Scientist: Which surface of the target, a HicA-family addiction module toxin from Pseudomonadota, does this antibody Fv cover?

The target sequence is MYNTHLDSKALTKLLEQSGWRLRGVKGSHHIYHHPDRTGHISVPHPKKDLGVGLVNKILKQAGLK

The starting antibody is VH: QVQLVESGGVVVQPGGSLRLSCAASGFTFKDYFMHWVRQAPGKGLEWVSLITPSFGITHYSDSVKGRFTISRDNSKNSLYLQMNSLRTEDTALYYCAKDFNYYGGKPEGGAWGQGTLVTVSS VL: QSVLTQPPSASGTPGQRVTISCSGSSAKFGRRGVNWYQHLPGTAPKLLIYSNNKRPSGVPDRFSGSKSGTSASLAISGLQSEDEADYYCAALGDKITAVFGGGTKLTVL

The predicted pose of the binder on its target:
């Protein structure tokens, strides 16, 4: 069960708690990398109300789903 | 200083239901992954379930999927396990565990409670 | 049922070095790390090693861990009688879920 109204601050905190680290910023997006994985995760930040689809995509990219 | 105290383990018949609780103190509960882990008599440790600090993301072992539901109340520093359709093989000492898998960031070491015993027997 | 393989038992004499293996069947074994736990009878399990080779505060440096490919190892040097316990690996894969090994009963002779 997800909270469909969580902001990007909460999502990025969860990413950091899962070993993802902020590497850079591209436009309105914060770019995260994990030391043991290839690829990156792009999070719109700051953003108060992320859509369910985007949250699910990011969580899956992070291995949390 | 970290304390995890499980409760709710009792004897229950097969097919029954039971809710376990875990009261947490000594750390910022809302920031940590929380887990249930169990040990059946004479067996090894078996991971049961986890819940993320936020977003309510849950995962379950195949042995309990569809029967058990993990939840948390961050305002009460409490973790729960709702167990339905109980089977004799669910008989075990159930541990509440803080972030036992270490997820990077600010690990403070794993912490486990003393466990609460669930016996499923007719 | 565990998907990680540990020897069911190990033994050593005081002062010796003992290793306990933990292996997975997947190429993605422990991609997010391997933890080791000591379980003494009548107590809660205790974290010995996290992230493959890191020790929490209070764990003696005679406990060490390593990981290579699909295998991880716990090493105990300077074996002591109080080290007699069950030892479990737990592996983190691509997802945040975890799997325990079957456990190794260590006997100090």
């Amino acid at each position: 069960m997800y909270n469909t109204h969580l902001d990007s601050k909460a999502l990025t905190k969860l990413l950091e708690q899962s070993g993802w680290r902020l590497r850079g910023v591209k436009g309105s997006h914060h770019i995260y990398h994990h030391p043991d994985r290839t690829g990156h995760i792009s999070v719109p930040h700051p953003k108060k109300d992320l859509g369910v689809g985007l949250v699910n995509k990011i969580l899956k990219q992070a291995g949390l789903k | 200083q970290v304390q995890l105290v499980e409760s709710g383990g009792v004897v229950v018949q097969p097919g029954g239901s039971l809710r376990l609780s875990c009261a947490a103190s000594g750390f910022t509960f809302k920031d940590y992954f929380m887990h249930w882990v169990r040990q059946a008599p004479g067996k090894g440790l078996e991971w049961v379930s986890l819940i993320t600090p936020s977003f309510g993301i849950t995962h379950y072992s195949d042995s309990v999927k569809g029967r058990f539901t993990i939840s948390r109340d961050n305002s009460k520093n409490s973790l729960y396990l709702q167990m339905n359709s109980l089977r004799t093989e669910d008989t075990a000492l159930y541990y509440c565990a803080k972030d036992f898998n270490y997820y990077g960031g600010k690990p403070e070491g794993g912490a486990w409670g003393q466990g609460t015993l669930v016996t499923v027997s007719s | 049922q565990s998907v990680l393989t540990q020897p069911p038992s190990a033994s050593g004499t005081p002062g010796q070095r003992v290793t306990i293996s933990c292996s997975g069947s997947s190429a993605k074994f422990g991609r997010r790390g391997v933890n080791w736990y000591q379980h003494l009878p009548g107590t809660a399990p205790k974290l010995l090693i996290y992230s493959n080779n890191k020790r929490p505060s209070g764990v003696p440096d005679r406990f060490s861990g390593s990981k290579s490919g699909t295998s991880a190892s716990l090493a105990i040097s300077g074996l002591q009688s109080e080290d007699e316990a069950d030892y479990y690996c737990a592996a983190l894969g691509d997802k945040i879920t975890a799997v325990f090994g079957g456990g190794t009963k260590l006997t100090v002779l």

Colleague: It covers a hydrophobic patch formed by Leu6, Ala10, Leu11, Leu14, Val55, Leu59 and Leu64, largely on helices, and a polar rim including Lys13, Gln17, Ser18 and Arg37. I label antibody residues heavy or light; the rest are the target's. Numbering runs sequentially along each chain. All structures and binding outcomes here are computed, not measured.

Scientist: Each design modifies the template, the best so far. Does changing heavy Phe33 to His, heavy Asn101 to Gly and light Arg32 to Asn improve binding?

Colleague: No, a large regression is predicted. In the template, heavy Phe33 rests against Leu14 and Leu64, light Arg32 hydrogen-bonds to the Ser18 and Ala62 backbones, and heavy Asn101 has no steady contact. The variant cannot be placed reliably, so its contacts are unknown.

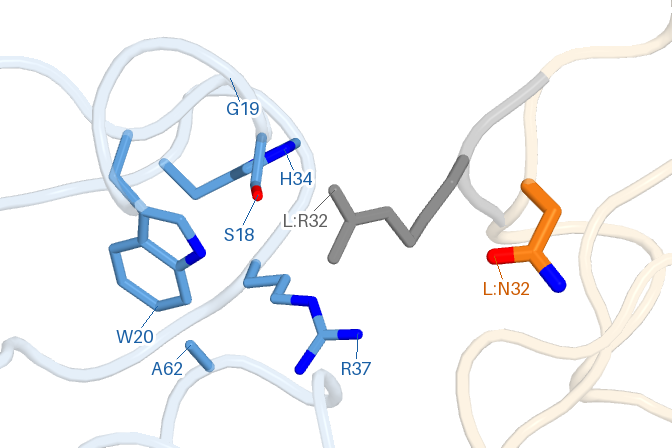
Light Arg32 to Asn on the template's pose near Ser18 and Ala62, with the old side chain gray, the new orange and target residues blue. Each close-up shows one of several predicted models, with close polar atoms joined by dashes; only those that persist from model to model count as bonds in the text.

Scientist: Good or bad: heavy Gly56 to Thr, heavy Ile57 to Ser and light Arg32 to Tyr?

Colleague: Very bad, by prediction, with no dependable pose. Heavy Gly56 makes no lasting contact, but heavy Ile57 covers Leu59, Leu64 and Lys65, and small, polar serine probably cannot replace it.

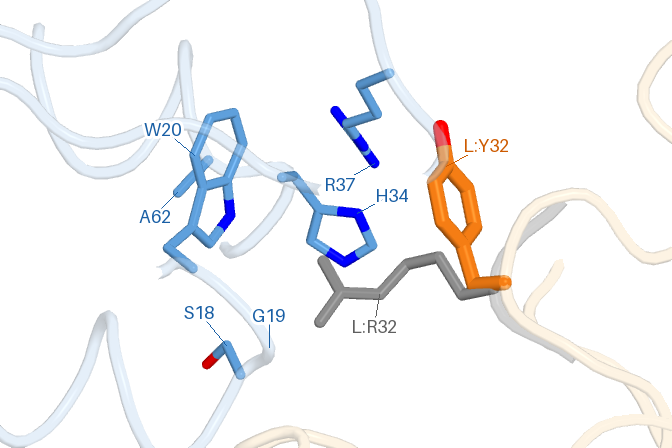
Light Arg32 to Tyr on the template's pose, near Ser18, Arg37 and Ala62.

Scientist: Any penalty from heavy Asp99 to Gly, heavy Pro107 to Ala and light Lys95 to Asn?

Colleague: Yes, a large predicted penalty, and placement is uncertain. Contacts hardly explain it: light Lys95 only grazes Gly63 and Lys65, and neither heavy residue steadily touches the target. Perhaps they shape heavy CDR3.

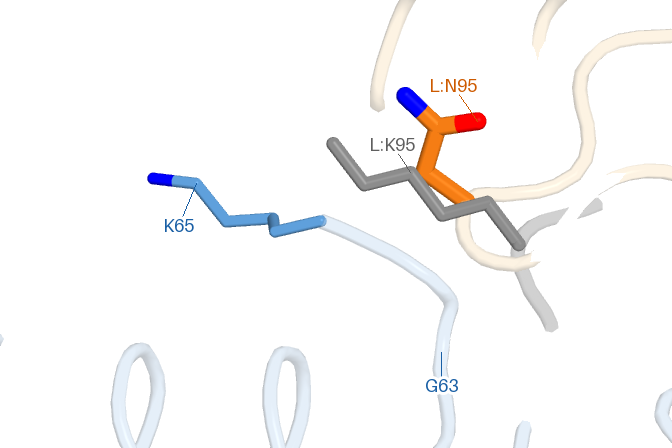
Light Lys95 to Asn on the template's pose, beside Gly63 and Lys65.

Scientist: Characterise the outcome of heavy Phe33 to His, light Arg32 to Ser and light Ile96 to Arg.

Colleague: Severely impaired binding is predicted, without a settled pose. Light Ile96 normally bonds backbone to backbone with Gly63 and leans on Leu64. Arginine would bring charge to that hydrophobic spot, though the other substitutions may contribute.

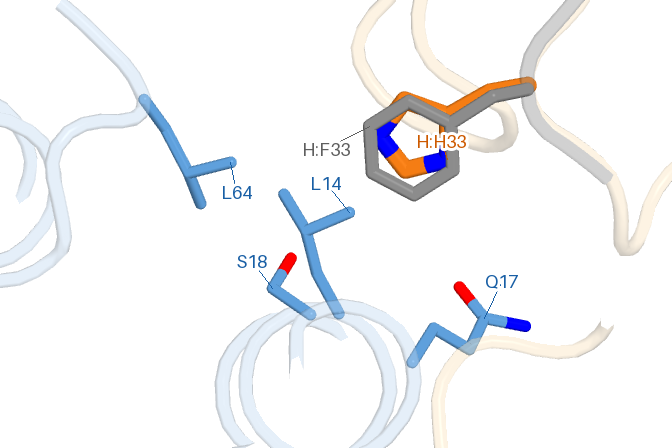
Heavy Phe33 to His on the template's pose, near Leu14, Gln17, Ser18 and Leu64.

Scientist: Do heavy Phe55 to Trp, light Arg32 to Tyr and light Gly93 to Asn make an improvement?

Colleague: No, a steep predicted regression, with no trustworthy placement. Heavy Phe55 nestles among Leu6, Ala10, Leu11, Leu14 and Val55, where tryptophan may be too bulky. Light Arg32 is also replaced, while light Gly93 has no steady contact to lose.

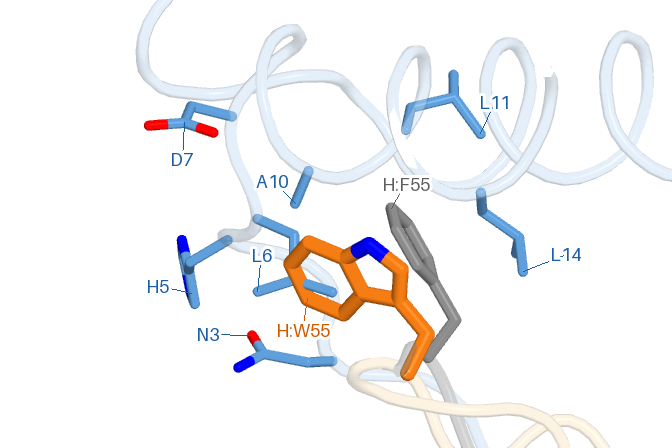
Heavy Phe55 to Trp on the template's pose, among Leu6, Ala10, Leu11 and Leu14.

Scientist: Are heavy Phe33 to Leu, heavy Phe55 to Asn and light Asp94 to Gly good or bad?

Colleague: Very bad in the prediction, which yields no clear pose. Both aromatic rings leave the hydrophobic patch, and polar asparagine seems ill suited to it. Glycine might also loosen light Asp94's backbone hydrogen bond to Arg37.

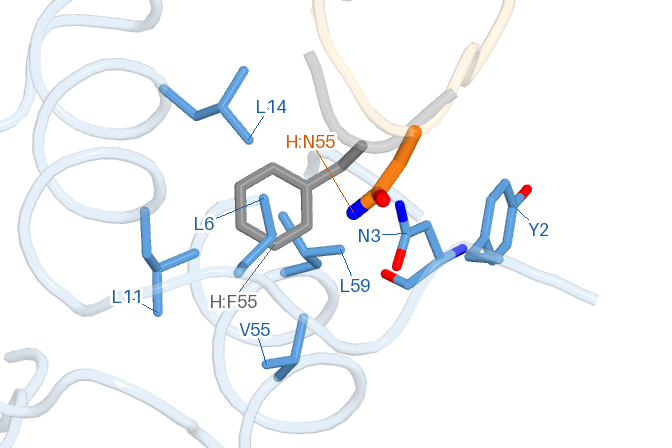
Heavy Phe55 to Asn, with Leu6, Leu11, Leu14 and Val55.

Scientist: Is there a penalty for heavy Phe33 to Leu, light Arg32 to Tyr and light Asp94 to Asn?

Colleague: Yes, a severe one is predicted, with the pose unresolved. Light Arg32 sits near the like-charged Arg37, yet removing it brings no evident relief. Its bonds to the target's backbone may matter more.

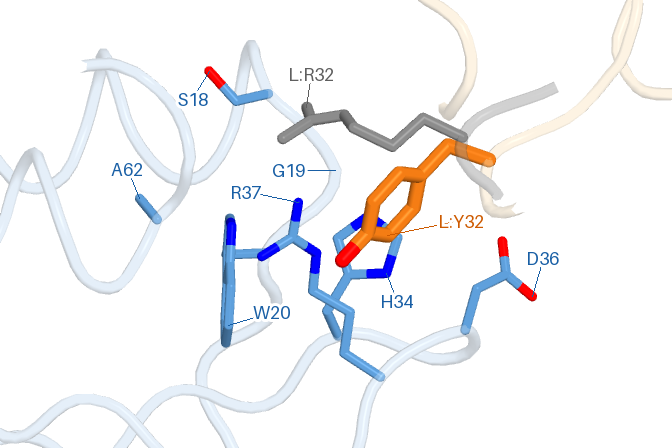
Light Arg32 to Tyr on the template's pose, near Ser18, Asp36 and Arg37.

Scientist: How would you characterise heavy Phe33 to Leu, heavy Gly104 to His and light Asp94 to Tyr?

Colleague: Impaired binding is predicted. Heavy Leu33 merely brushes Gln17, leaving Leu14 and Leu64, although heavy Thr52 now meets Leu14. Light Tyr94 lies against Asp36 and Arg37 but loses the backbone hydrogen bond. Heavy position 104 still lacks steady contact. The new packing apparently does not repay the losses.

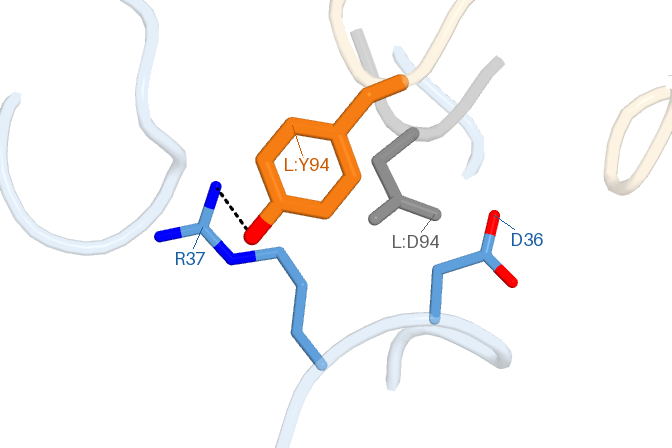
Light Asp94 to Tyr beside Asp36 and Arg37, with the template laid onto the new pose.

Scientist: Does binding improve with light Arg32 to Gln, light Gly93 to Leu and light Asp94 to Gly?

Colleague: No, the predicted regression is large and the pose indeterminate. Glutamine is shorter than arginine and may miss the Ser18 and Ala62 backbones. Moving a glycine could also reshape light CDR3 beside Arg37.

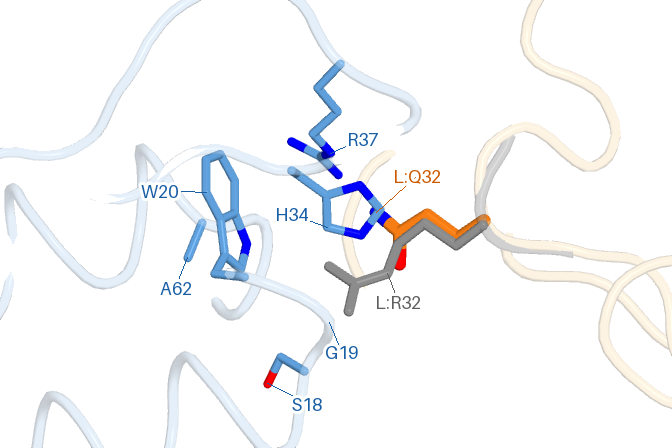
Light Arg32 to Gln on the template's pose, near Ser18, Arg37 and Ala62.

Scientist: Good or bad for binding: heavy Phe55 to Leu, heavy Ile57 to Ala and light Asp94 to His?

Colleague: Very bad, as modelled, with no reliable placement. Both heavy residues stay hydrophobic but shrink, suggesting that the leucine-rich patch needs filling. The change opposite Arg37 clouds that inference.

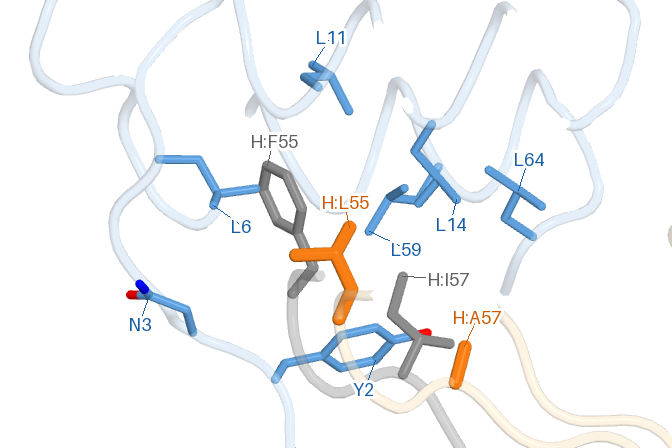
Heavy Phe55 to Leu and heavy Ile57 to Ala, with Leu11, Leu14, Leu59 and Leu64.

Scientist: Any binding penalty from heavy Phe33 to Asp, heavy Phe55 to His and heavy His59 to Tyr?

Colleague: Yes, a predicted penalty, and the pose changes. Heavy Asp33 forms a salt bridge with Arg23. Heavy His55 leaves the hydrophobic patch and hydrogen-bonds to Thr12 and the Lys9 and Lys13 backbones. Heavy Tyr59 skims Glu16, Gly19 and Arg21, losing histidine's bond to the Leu64 backbone. These polar contacts seem a poor trade for hydrophobic burial.

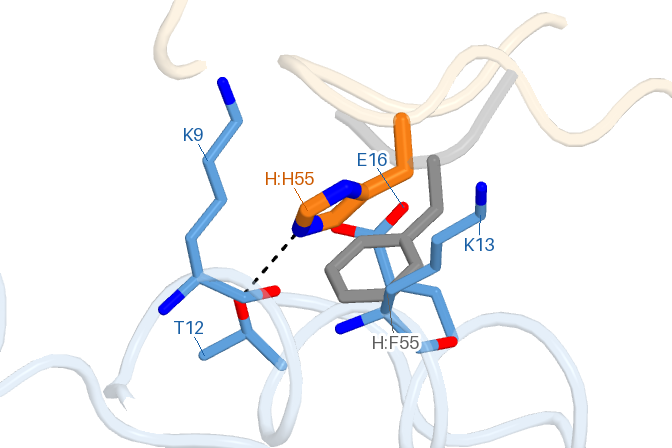
Heavy Phe55 to His near Lys9, Thr12, Lys13 and Glu16, with the template laid onto the new pose.

Scientist: Characterise the outcome of heavy Phe33 to His, heavy Lys106 to Tyr and light Gly33 to Pro.

Colleague: Improved binding is predicted, and this becomes the template. Heavy His33 trades contact with Leu14 and Leu64 for hydrogen bonds to Ser18 and the Gln17 backbone, which suits a polar ring. Light Pro33 meets Asp36, where glycine had no steady contact, and light Ser51 hydrogen-bonds to Asp36. Heavy position 106 remains unengaged. Earlier designs with heavy His33 also replaced light Arg32, so context may matter, and no single substitution earns the credit.

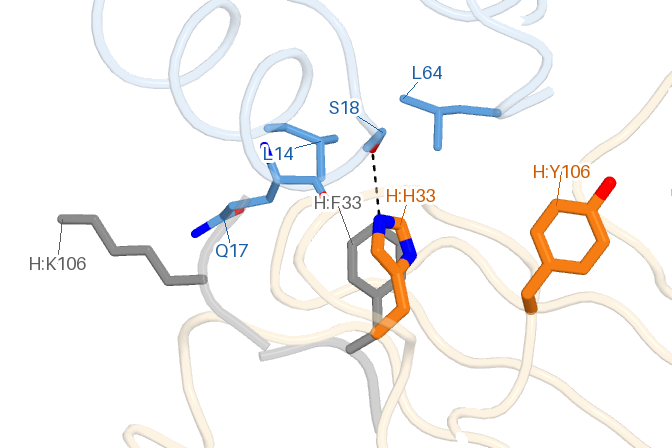
Heavy Phe33 to His and heavy Lys106 to Tyr, with Leu14, Gln17, Ser18 and Leu64.

Scientist: Are heavy Asp31 to Pro, heavy Ser54 to Val and heavy His59 to Asn an improvement?

Colleague: No, a large predicted regression, with no convincing pose. Proline cannot reproduce heavy Asp31's salt bridge to Lys13 or its side-chain hydrogen bonding near Gln17, and asparagine may not reach the Leu64 backbone. Heavy Ser54 only brushes Leu14 and Gln17.

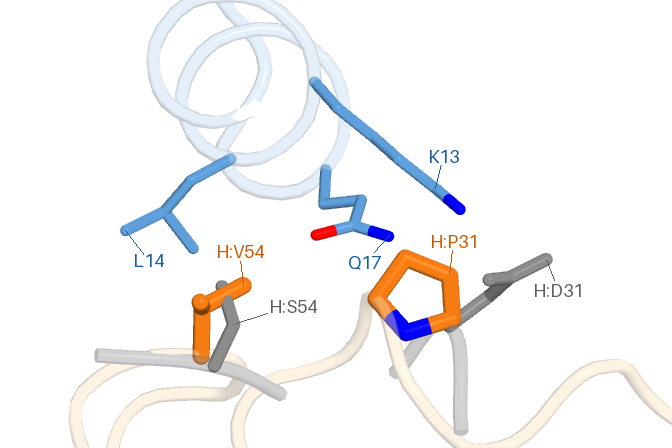
Heavy Asp31 to Pro and heavy Ser54 to Val on the template's pose, near Lys13, Leu14 and Gln17.

Scientist: Good or bad: heavy Lys30 to Ser, heavy Gly105 to Lys and light Asp94 to Asn?

Colleague: Good, by prediction, so all three enter the template. Heavy Ser30 grazes Gln17 and removes a positive charge near Lys13, plausibly easing repulsion. Light Asn94 keeps the backbone bond to Arg37, and heavy position 105 still has no steady contact. The gain comes despite losing heavy His33's packing against Ser18 and light Ser51's bond to Asp36.

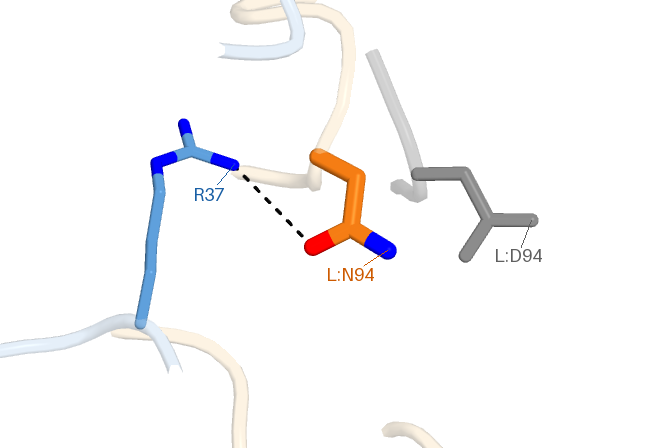
Light Asp94 to Asn beside Arg37.

Scientist: Any penalty from heavy Pro53 to Val, light Ser51 to Tyr and light Asn94 to Pro?

Colleague: Yes, a large predicted one, and the pose is uncertain. Heavy Pro53 fits against Leu14 and Gln17, while light Ser51 has little contact with Asp36. Proline at light 94 restricts the backbone and could disrupt the bond to Arg37.

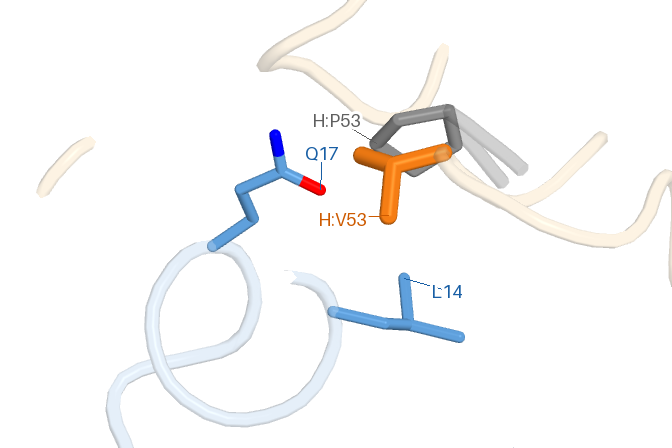
Heavy Pro53 to Val on the template's pose, beside Leu14 and Gln17.

Scientist: Characterise heavy Thr52 to Ile, heavy Tyr103 to Glu and light Ile96 to Lys.

Colleague: Greatly impaired binding is predicted. Heavy Ile52 sits more firmly on Leu14, and heavy Glu103 grazes Arg21 instead of Glu16, Gly19 and His34. Light Lys96 still touches Leu64 but swaps the Gly63 hydrogen bond for one to the Lys65 backbone. Despite small gains elsewhere, heavy His33 loses its Gln17 bond and heavy Ile57 leaves Leu64 and Lys65, suggesting a disturbed central fit.

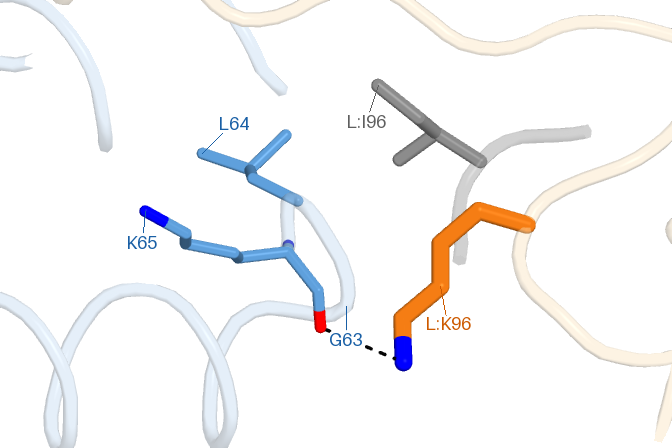
Light Ile96 to Lys near Gly63, Leu64 and Lys65, with the template laid onto the new pose.

Scientist: Which design is best overall?

Colleague: The one carrying heavy Ser30, His33, Lys105 and Tyr106 with light Pro33 and Asn94. It is predicted to bind far better than the start, with moderate confidence in the interface.

Its sequence is VH: QVQLVESGGVVVQPGGSLRLSCAASGFTFSDYHMHWVRQAPGKGLEWVSLITPSFGITHYSDSVKGRFTISRDNSKNSLYLQMNSLRTEDTALYYCAKDFNYYGKYPEGGAWGQGTLVTVSS VL: QSVLTQPPSASGTPGQRVTISCSGSSAKFGRRPVNWYQHLPGTAPKLLIYSNNKRPSGVPDRFSGSKSGTSASLAISGLQSEDEADYYCAALGNKITAVFGGGTKLTVL

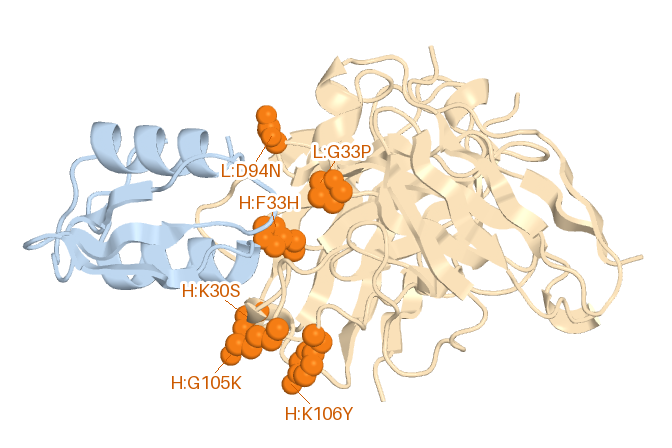
The final complex, with the target pale blue, the antibody pale orange and substituted side chains as orange spheres.

Scientist: What does this target want from a binder?

Colleague: The predictions favor well-fitted hydrophobic side chains at heavy Pro53, Phe55 and Ile57 and light Ile96, covering the patch around Leu14 and Leu64. At the rim they favor hydrogen-bonding residues: heavy Asp31 and His33 toward Gln17 and Ser18, heavy His59 toward the Leu64 backbone, and heavy Tyr102 toward Asp36, which light Pro33 also meets. Light Asn94 and Ile96 should keep their backbone bonds to Arg37 and Gly63.

No substitution is tested alone, so the cautions are tentative. Avoid positive charge near Lys13, replacing light Arg32, and resizing or adding polarity to the side chains on the hydrophobic patch at heavy 55, heavy 57 and light 96.